# Shaping a nanobody against a DUF4440 protein

The surface this nanobody covers centres on a helix, where small glycine and alanine residues lie between charged side chains and a hydrophobic patch, with neighbouring loops and strands forming the rim. It belongs to a DUF4440 domain-containing protein from Actinomycetes.

Target sequence: MTHPGAESARTLPTRARDVPAAFAERFNSGDARAVRELYEEGAVFVPESGAAVRGADAVARENAGFLGLGLPIAVRPRQVHVAGDVALLTVDWEIEGKASGTATDVVRRGEDGYWRYVIDSPFGGV

Starting nanobody: QVQLVESGGGLVQAGGSLRLSCAASGFTLSDFAAAWFRRAPGKEREFVAAIMGISGFTFYTDSVKGRFTISRDHAKNTVSLQMNSLRPEDTAVYYCATADSETYTWYWGQGTRVTVSA

A model of the two together, with the target as the first chain:
């Protein structure tokens, strides 16, 4: 049982289906470190074109750029397919009418019970 | 030491074009997002355009879509803003900005003035 005041720290999502909403909440708060926490250290970022890049630091760099714009994101999960400790997500996203896409992401439940992005493919929806 | 220097501002007639440039030193632009913001007289600073560091993804505020183009020249470590079909409401000081990926701190240039006359 948590104290009423303990909610000041964000918790990581305990269900794969909650990862997109956790991303949007952390993104919209402007807290880039909170966004980075949703990624495994070895996470892979897949850009719209060009080679995929590896590492949570590369993903954090991209997110920091978006966060610095101060434009909110809306996310709408389209599909969530869970297989044990791995899930495939298809998520529509929009940044305040200025940018949008359909992401195809892979998330994984860690040994700590929390789900994190393994593959972030924001333009990978087909 | 991050340093950003804007150039290319000036006075132009409505319907004309200008090209702004922002030269970065102390880091490589390919590692950071870059953006243009502007502040019109009596108004708050507003977002104009961005290009993302790794992905190269670009996007714009609605009022400039189709008229402004952000681009990057990796060899010169610069980002540019091509401004076509200029309108009097585009009159502003234009600022180049980038974010430090480690501290998430935005660094700003000094600004370059664009004046669009009717």
């Amino acid at each position: 049982m948590t104290h009423p005041g303990a909610e000041s720290a964000r918790t990581l999502p305990t269900r794969a289906r909650d990862v997109p909403a956790a991303f949007a909440e952390r993104f919209n708060s402007g807290d880039a470190r909170a966004v980075r926490e949703l990624y495994e250290e070895g996470a892979v970022f897949v850009p719209e074109s060009g080679a995929a890049v590896r590492g949570a630091d590369a993903v954090a760099r991209e997110n920091a750029g978006f966060l610095g714009l101060g434009l909110p994101i809306a996310v709408r999960p389209r599909q969530v397919h869970v297989a044990g400790d791995v899930a495939l997500l298809t998520v529509d996203w929009e940044i305040e009418g200025k940018a949008s896409g359909t992401a195809t992401d892979v998330v994984r439940r860690g040994e700590d019970g929390y789900w994190r992005y393994v593959i972030d493919s924001p333009f990978g929806g087909v | 030491q991050v340093q950003l220097v804007e150039s290319g501002g000036g006075l132009v007639q409505a319907g004309g074009s200008l090209r702004l440039s922002c030269a970065a030193s102390g880091f490589t632009l390919s590692d950071f997002a870059a953006a243009w913001f502007r502040r019109a007289p009596g108004k708050e600073r507003e977002f104009v355009a961005a290009i993302m560091g790794i992905s190269g993804f670009t996007f714009y505020t609605d009022s400039v879509k189709g008229r402004f183009t952000i681009s990057r020249d990796h060899a010169k470590n610069t980002v540019s803003l091509q401004m076509n079909s200029l309108r009097p409401e585009d009159t502003a000081v234009y600022y180049c900005a980038t974010a430090d990926s480690e501290t998430y701190t935005w660094y700003w240039g000094q600004g370059t003035r664009v004046t669009v006359s009717a």

Every structure here is predicted, and every change in binding is computed, not measured. Residues are numbered sequentially along each chain, without an antibody numbering scheme.

At the start, the binder's CDR2 loop meets target E62, G65 and F66, its CDR3 loop reaches target R61, A64 and G68, and its framework residues F37 and F47 rest on target L69. Each mutant is made from, and compared with, the incumbent: the best design so far.

## Mutant 1

What happens with F to H at position 32, A to M at position 99 and E to D at position 102?

Result: The mutant is predicted to bind better and becomes the incumbent. In CDR3, alanine 99 only grazes target A64, whereas the longer methionine lies against A64 and G65. Binder position 32, in CDR1, loses a faint contact with target R61, and position 102 still just brushes target R33. Covering the helix with methionine is a plausible source of the gain, but no mutation is tested alone.

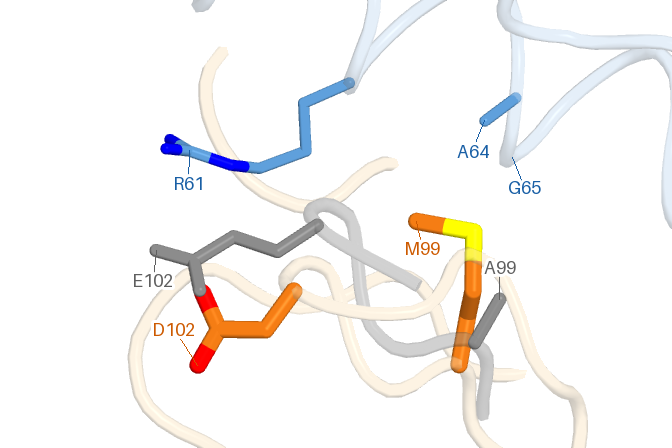
A to M at position 99 and E to D at position 102, with old side chains gray, new ones orange, and target R61, A64 and G65 blue. These views use one predicted model apiece and draw its polar contacts as dashes; the text counts only contacts that most of the models share.

## Mutant 2

What comes of A to V at position 50, I to W at position 54 and F to Y at position 59?

Result: These CDR2 mutations are expected to reduce affinity greatly. In the incumbent, binder A50 and F59 touch target L69, while I54 sits against target V53, A58 and R61. The mutant cannot be placed reliably on the target. All three side chains grow, so crowding is possible.

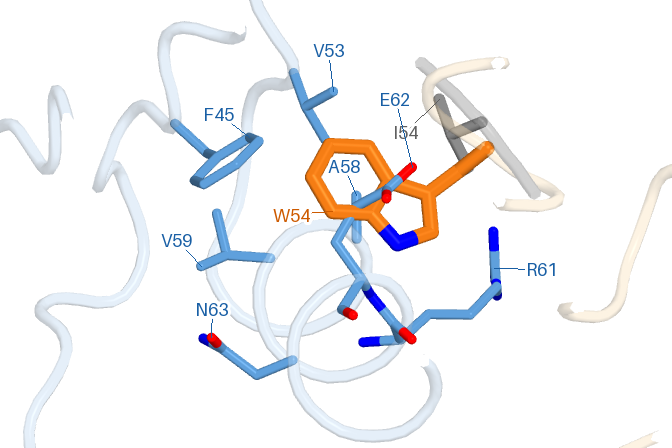
I to W at position 54, overlaid on the incumbent's pose near target V53, A58, R61 and E62.

## Mutant 3

How does M to I at position 52 fare?

Result: It is predicted to bind worse. This CDR2 methionine spans target E62, G65 and F66, and isoleucine keeps only the last two. Binder I54, F57 and M99 also lose contacts, suggesting that a branched side chain fits the helix less well than a flexible, unbranched one.

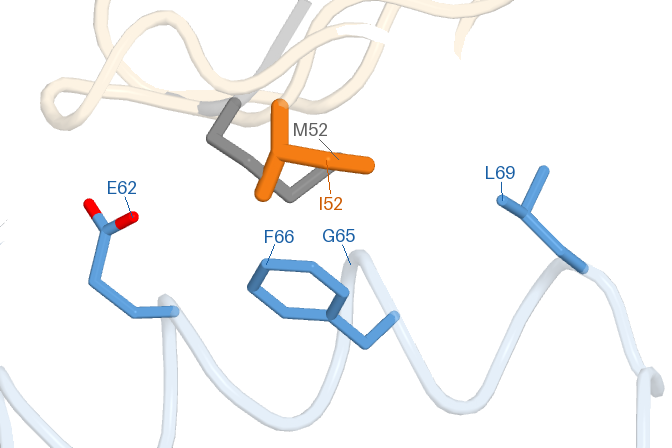
M to I at position 52, with target E62, G65, F66 and L69.

## Mutant 4

What does F to V at position 57 do?

Result: The mutation is expected to reduce affinity sharply. The CDR2 phenylalanine reaches target E48, F66 and F123, but valine reaches only F123, probably because it is too short to bridge them. A new salt bridge between binder D62 and target K98 does not rescue the design.

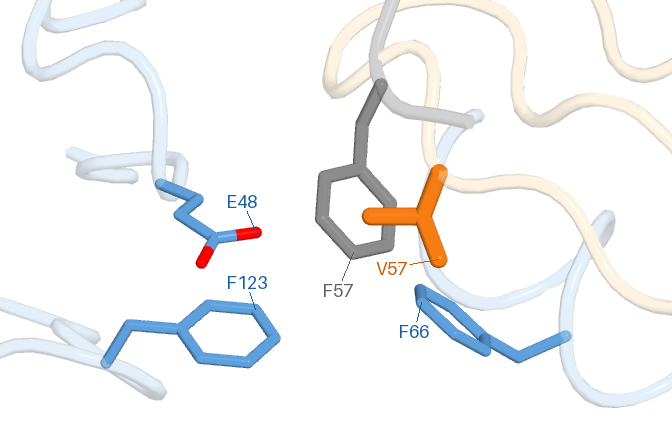
F to V at position 57, with target E48, F66 and F123.

## Mutant 5

What follows from M to W at position 52, S to H at position 55 and Y to V at position 104?

Result: The mutant is predicted to bind far worse. It replaces the methionine lying on the target helix, a serine that hydrogen bonds to target E62, and a tyrosine covering target A32, R33 and A64. No dependable complex emerges, so the contacts cannot show which mutation matters most.

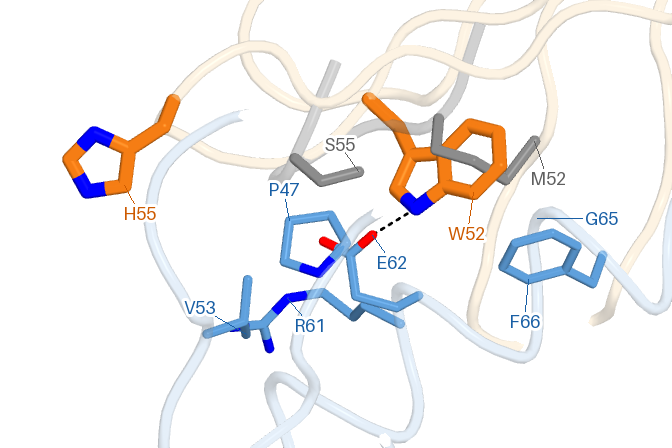
M to W at position 52 and S to H at position 55, with target P47, E62, G65 and F66.

## Mutant 6

What is the effect of S to M at position 55?

Result: This single mutation is expected to reduce affinity greatly. The CDR2 serine touches target P47 and hydrogen bonds to target E62 through both backbone and side chain. With methionine, the binder's placement is uncertain. Loss of the hydroxyl, added bulk or both may be responsible.

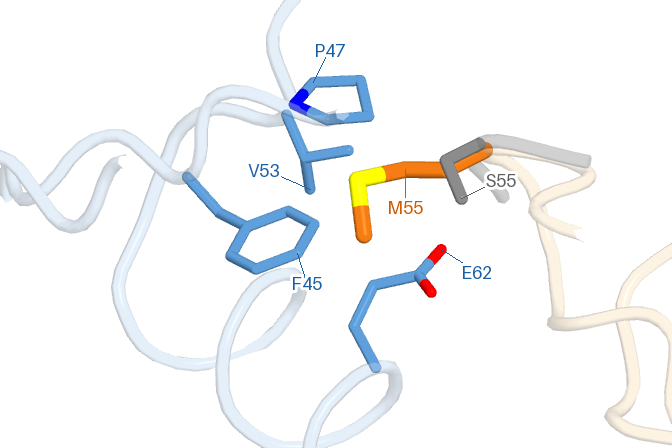
S to M at position 55, overlaid on the incumbent's pose near target F45, P47, V53 and E62.

## Mutant 7

How does W to L at position 106 compare?

Result: Binding is predicted to be worse. The CDR3 tryptophan lies across target G65, G68 and L69, while leucine only skims G68. Glycines leave the helix backbone exposed, and a broad, flat ring probably covers that surface better than leucine can.

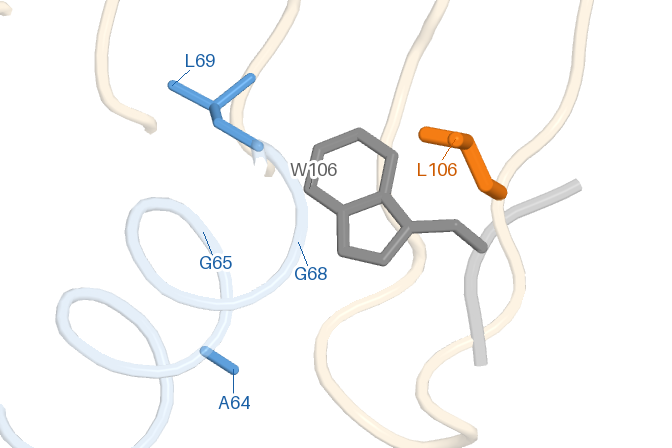
W to L at position 106, with target A64, G65, G68 and L69.

## Mutant 8

What does S to N at position 101 do?

Result: It is expected to enhance affinity and is carried forward. In CDR3, asparagine still rests against target R61 but lacks serine's hydrogen bond to it. Elsewhere, binder Y104 gains contact with R61, binder T61 hydrogen bonds to target K98, and binder D62 meets target G97. The benefit may come from this wider settling, since the local contacts do not explain it.

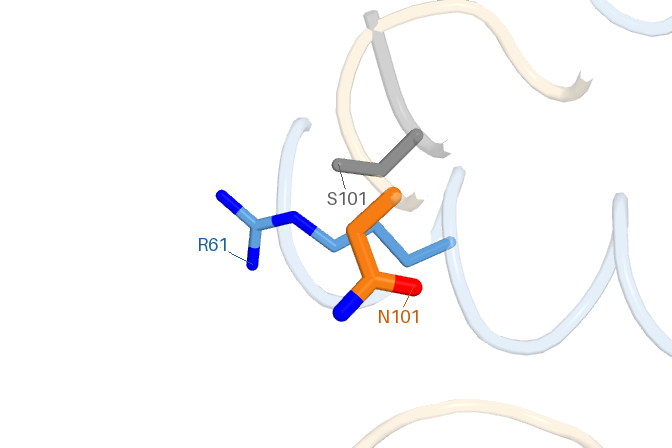
S to N at position 101, beside target R61.

## Mutant 9

What happens with W to Q at position 106?

Result: The mutant is predicted to bind worse. Glutamine makes a hydrogen bond to the backbone of target G68 but gives up the ring's packing across G65, G68 and L69. The polar contact seems a poor trade for that coverage.

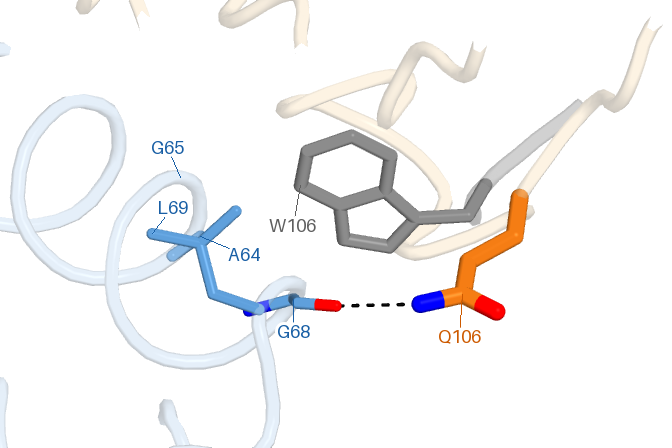
W to Q at position 106, with target A64, G65, G68 and L69.

## Mutant 10

What comes of M to I at position 52, I to A at position 54 and Y to M at position 104?

Result: Together they are expected to reduce affinity. Binder A54 keeps the backbone hydrogen bond to target E62 but no longer reaches target V53 or A58. Binder M104 leaves the tyrosine's site for target L67. A salt bridge forms between binder D102 and target R61, yet the lost packing appears to outweigh it. Only the mutation at position 52 has been tested alone, also unfavorably.

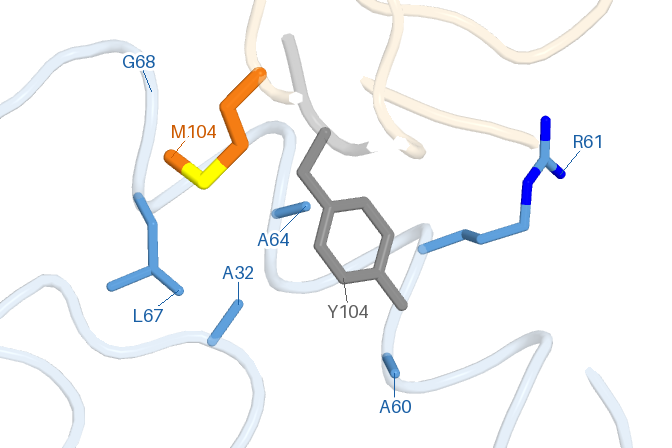
Y to M at position 104, with target A32, A60, R61, A64 and L67.

## Mutant 11

How does Y to Q at position 104 fare?

Result: It is predicted to bind far worse. The CDR3 tyrosine nestles against target A32, A60, R61 and A64. Glutamine loses that packing and hydrogen bonds to the backbone of target G30 instead. This alanine-rich patch probably suits a large ring better than a flexible polar group.

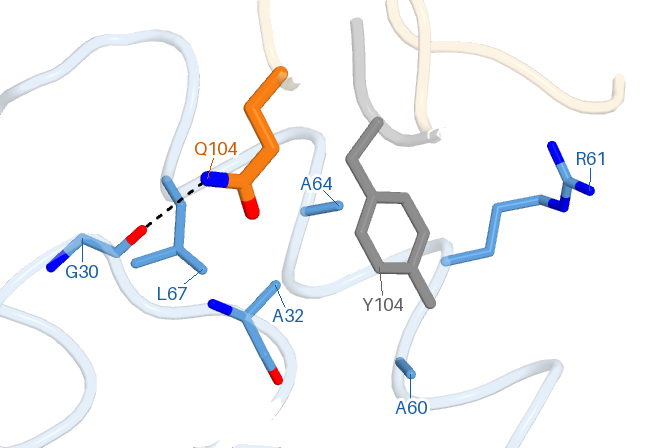
Y to Q at position 104, with target G30, A32, A60, R61 and A64.

## Mutant 12

What is the effect of W to T at position 106?

Result: The mutation is expected to reduce affinity. Threonine hardly reaches target G68 and misses G65 and L69. Like leucine and glutamine, it seems too small to replace tryptophan, which points to size and shape more than polarity.

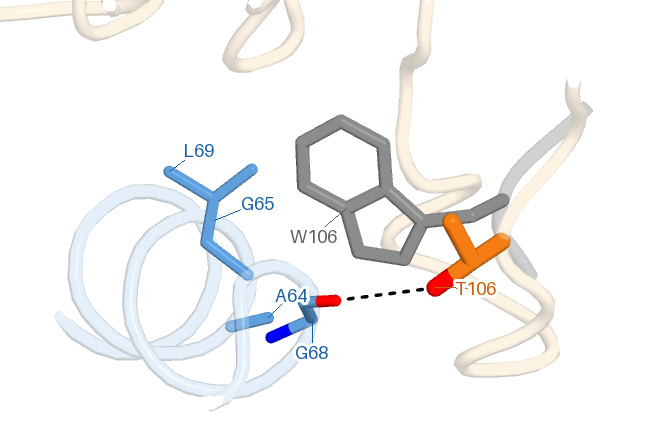
W to T at position 106, with target A64, G65, G68 and L69.

## Mutant 13

What follows from A to R at position 50?

Result: Binding is predicted to be much worse. This CDR2 alanine sits against target L69, which is also flanked by the binder's aromatic rings. The arginine mutant has no convincing modelled arrangement. A long, charged side chain is probably hard to accommodate in such a hydrophobic spot.

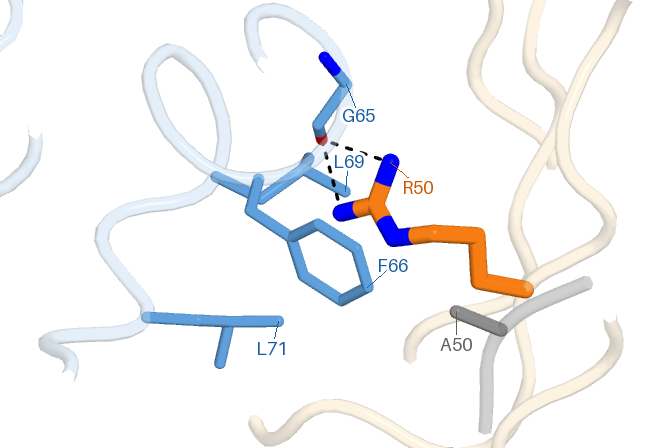
A to R at position 50, with target G65, F66, L69 and L71.

## Mutant 14

How does I to V at position 54 compare?

Result: The mutant is predicted to bind better and takes over as the incumbent. Isoleucine touches target V53 and A58, whereas valine touches F45, V53 and E62, keeping the backbone hydrogen bond to E62. Binder M52 also regains contact with E62, although binder T61 and D62 lose their recent gains. A slightly shorter hydrophobic side chain may let CDR2 sit more snugly.

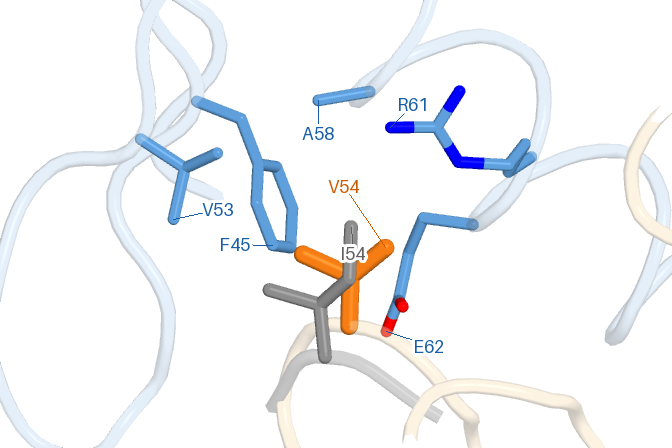
I to V at position 54, with target F45, V53, A58 and E62.

## Mutant 15

What does F to L at position 57 do?

Result: It is expected to reduce affinity greatly. Leucine holds on to target F66 and F123 but loses target A99, and binder F37 and W106 both come away from target L69. As with valine, hydrophobicity alone seems insufficient without the ring's reach and flat face.

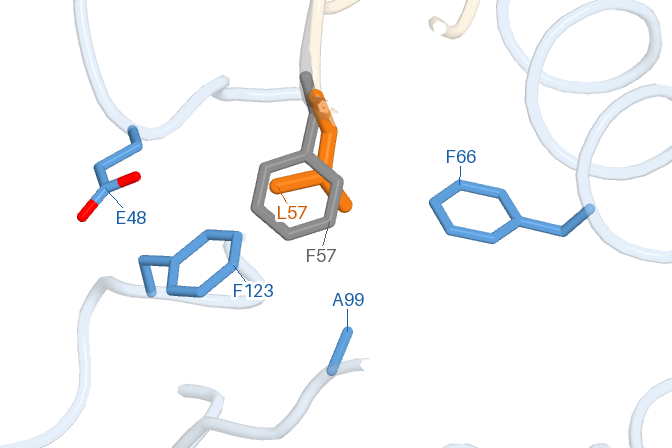
F to L at position 57, with target E48, F66, A99 and F123.

## Mutant 16

What happens with H to N at position 32, V to A at position 54 and Y to L at position 104?

Result: The combination is predicted to bind far worse. Binder position 32 has no stable target contact either way. Alanine 54 retains the backbone hydrogen bond but loses valine's packing against target F45, V53 and E62, and leucine 104 merely grazes target A32 and A64. Both losses could contribute, in unknown shares.

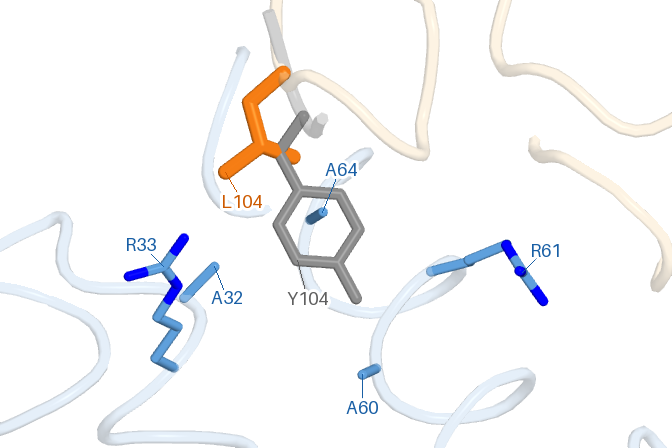
Y to L at position 104, with target A32, R33, A60, R61 and A64.

## Mutant 17

How does M to F at position 52 fare?

Result: The mutation is expected to reduce affinity sharply. Methionine fits along target E62, G65 and F66, but with phenylalanine no trustworthy complex is obtained. Taken with the isoleucine mutant, this suggests that the space calls for a slender, flexible side chain.

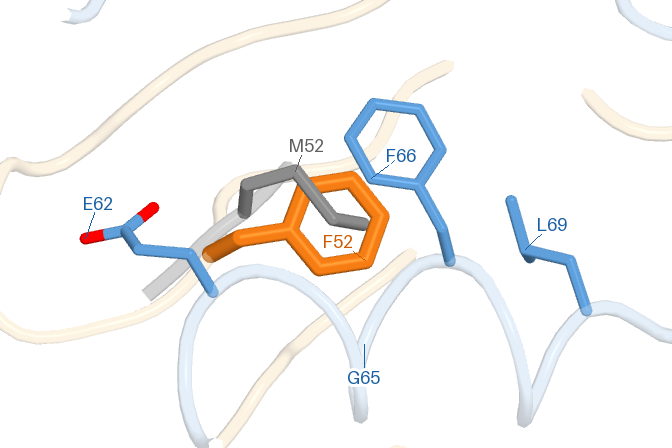
M to F at position 52, with target E62, G65, F66 and L69.

## Mutant 18

What comes of S to F at position 55, F to L at position 59 and N to D at position 101?

Result: The mutant is predicted to bind much worse. Binder F55 lies against target P47, G50 and A51 and forfeits the hydrogen bonds to target E62. Binder L59 keeps target F66 and A99 but loses L69 and K98. Binder D101 scarcely meets target R61, despite their opposite charges. Any of these changes could contribute.

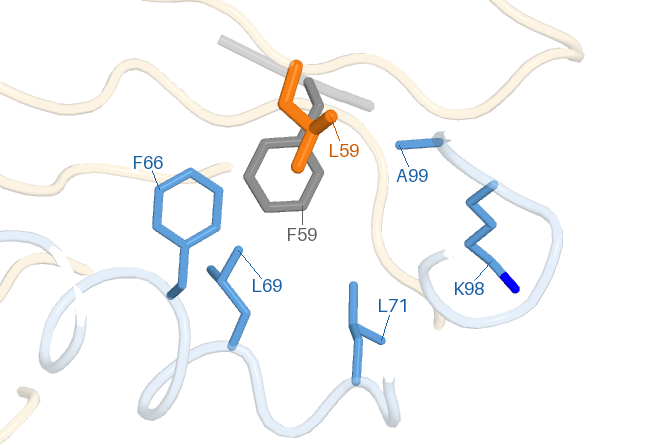
F to L at position 59, with target F66, L69, K98 and A99.

## Which design comes out best?

Mutant 14 is the overall best and is predicted to bind far better than the starting nanobody, with a confidently modelled interface. It carries F to H at position 32, I to V at position 54, A to M at position 99, S to N at position 101 and E to D at position 102.

Final sequence: QVQLVESGGGLVQAGGSLRLSCAASGFTLSDHAAAWFRRAPGKEREFVAAIMGVSGFTFYTDSVKGRFTISRDHAKNTVSLQMNSLRPEDTAVYYCATMDNDTYTWYWGQGTRVTVSA

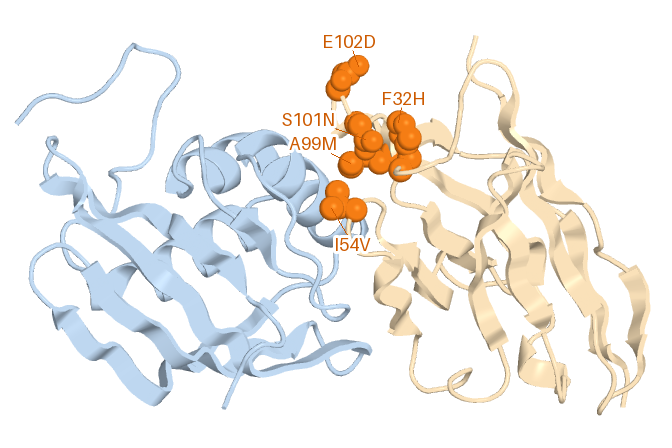
The final complex, with the target pale blue, the binder pale orange and side chains that differ from the start as orange spheres.

## What does this target want from a binder?

The predictions favor a closely fitted CDR2. That means a small A50 against target L69, a flexible M52 along target G65 and F66, a compact hydrophobic V54 beside target F45 and V53, and a small S55 that hydrogen bonds to target E62.

Around that core, they favor aromatic rings: binder F57 against target F66 and F123, Y104 on the alanine-rich patch, and W106 over the helix glycines. Binder F37, F47 and F59 surround target L69, though none is tested alone. In CDR3, asparagine is preferred to serine at position 101, and M99 adds helix coverage as part of a favorable combination.

The predictions argue against bulky replacements at binder positions 50 and 55, branched or aromatic ones at position 52, and smaller, non-aromatic ones at positions 57, 104 and 106. In these mutants, a new hydrogen bond or salt bridge is not expected to repay the loss of a well-seated ring.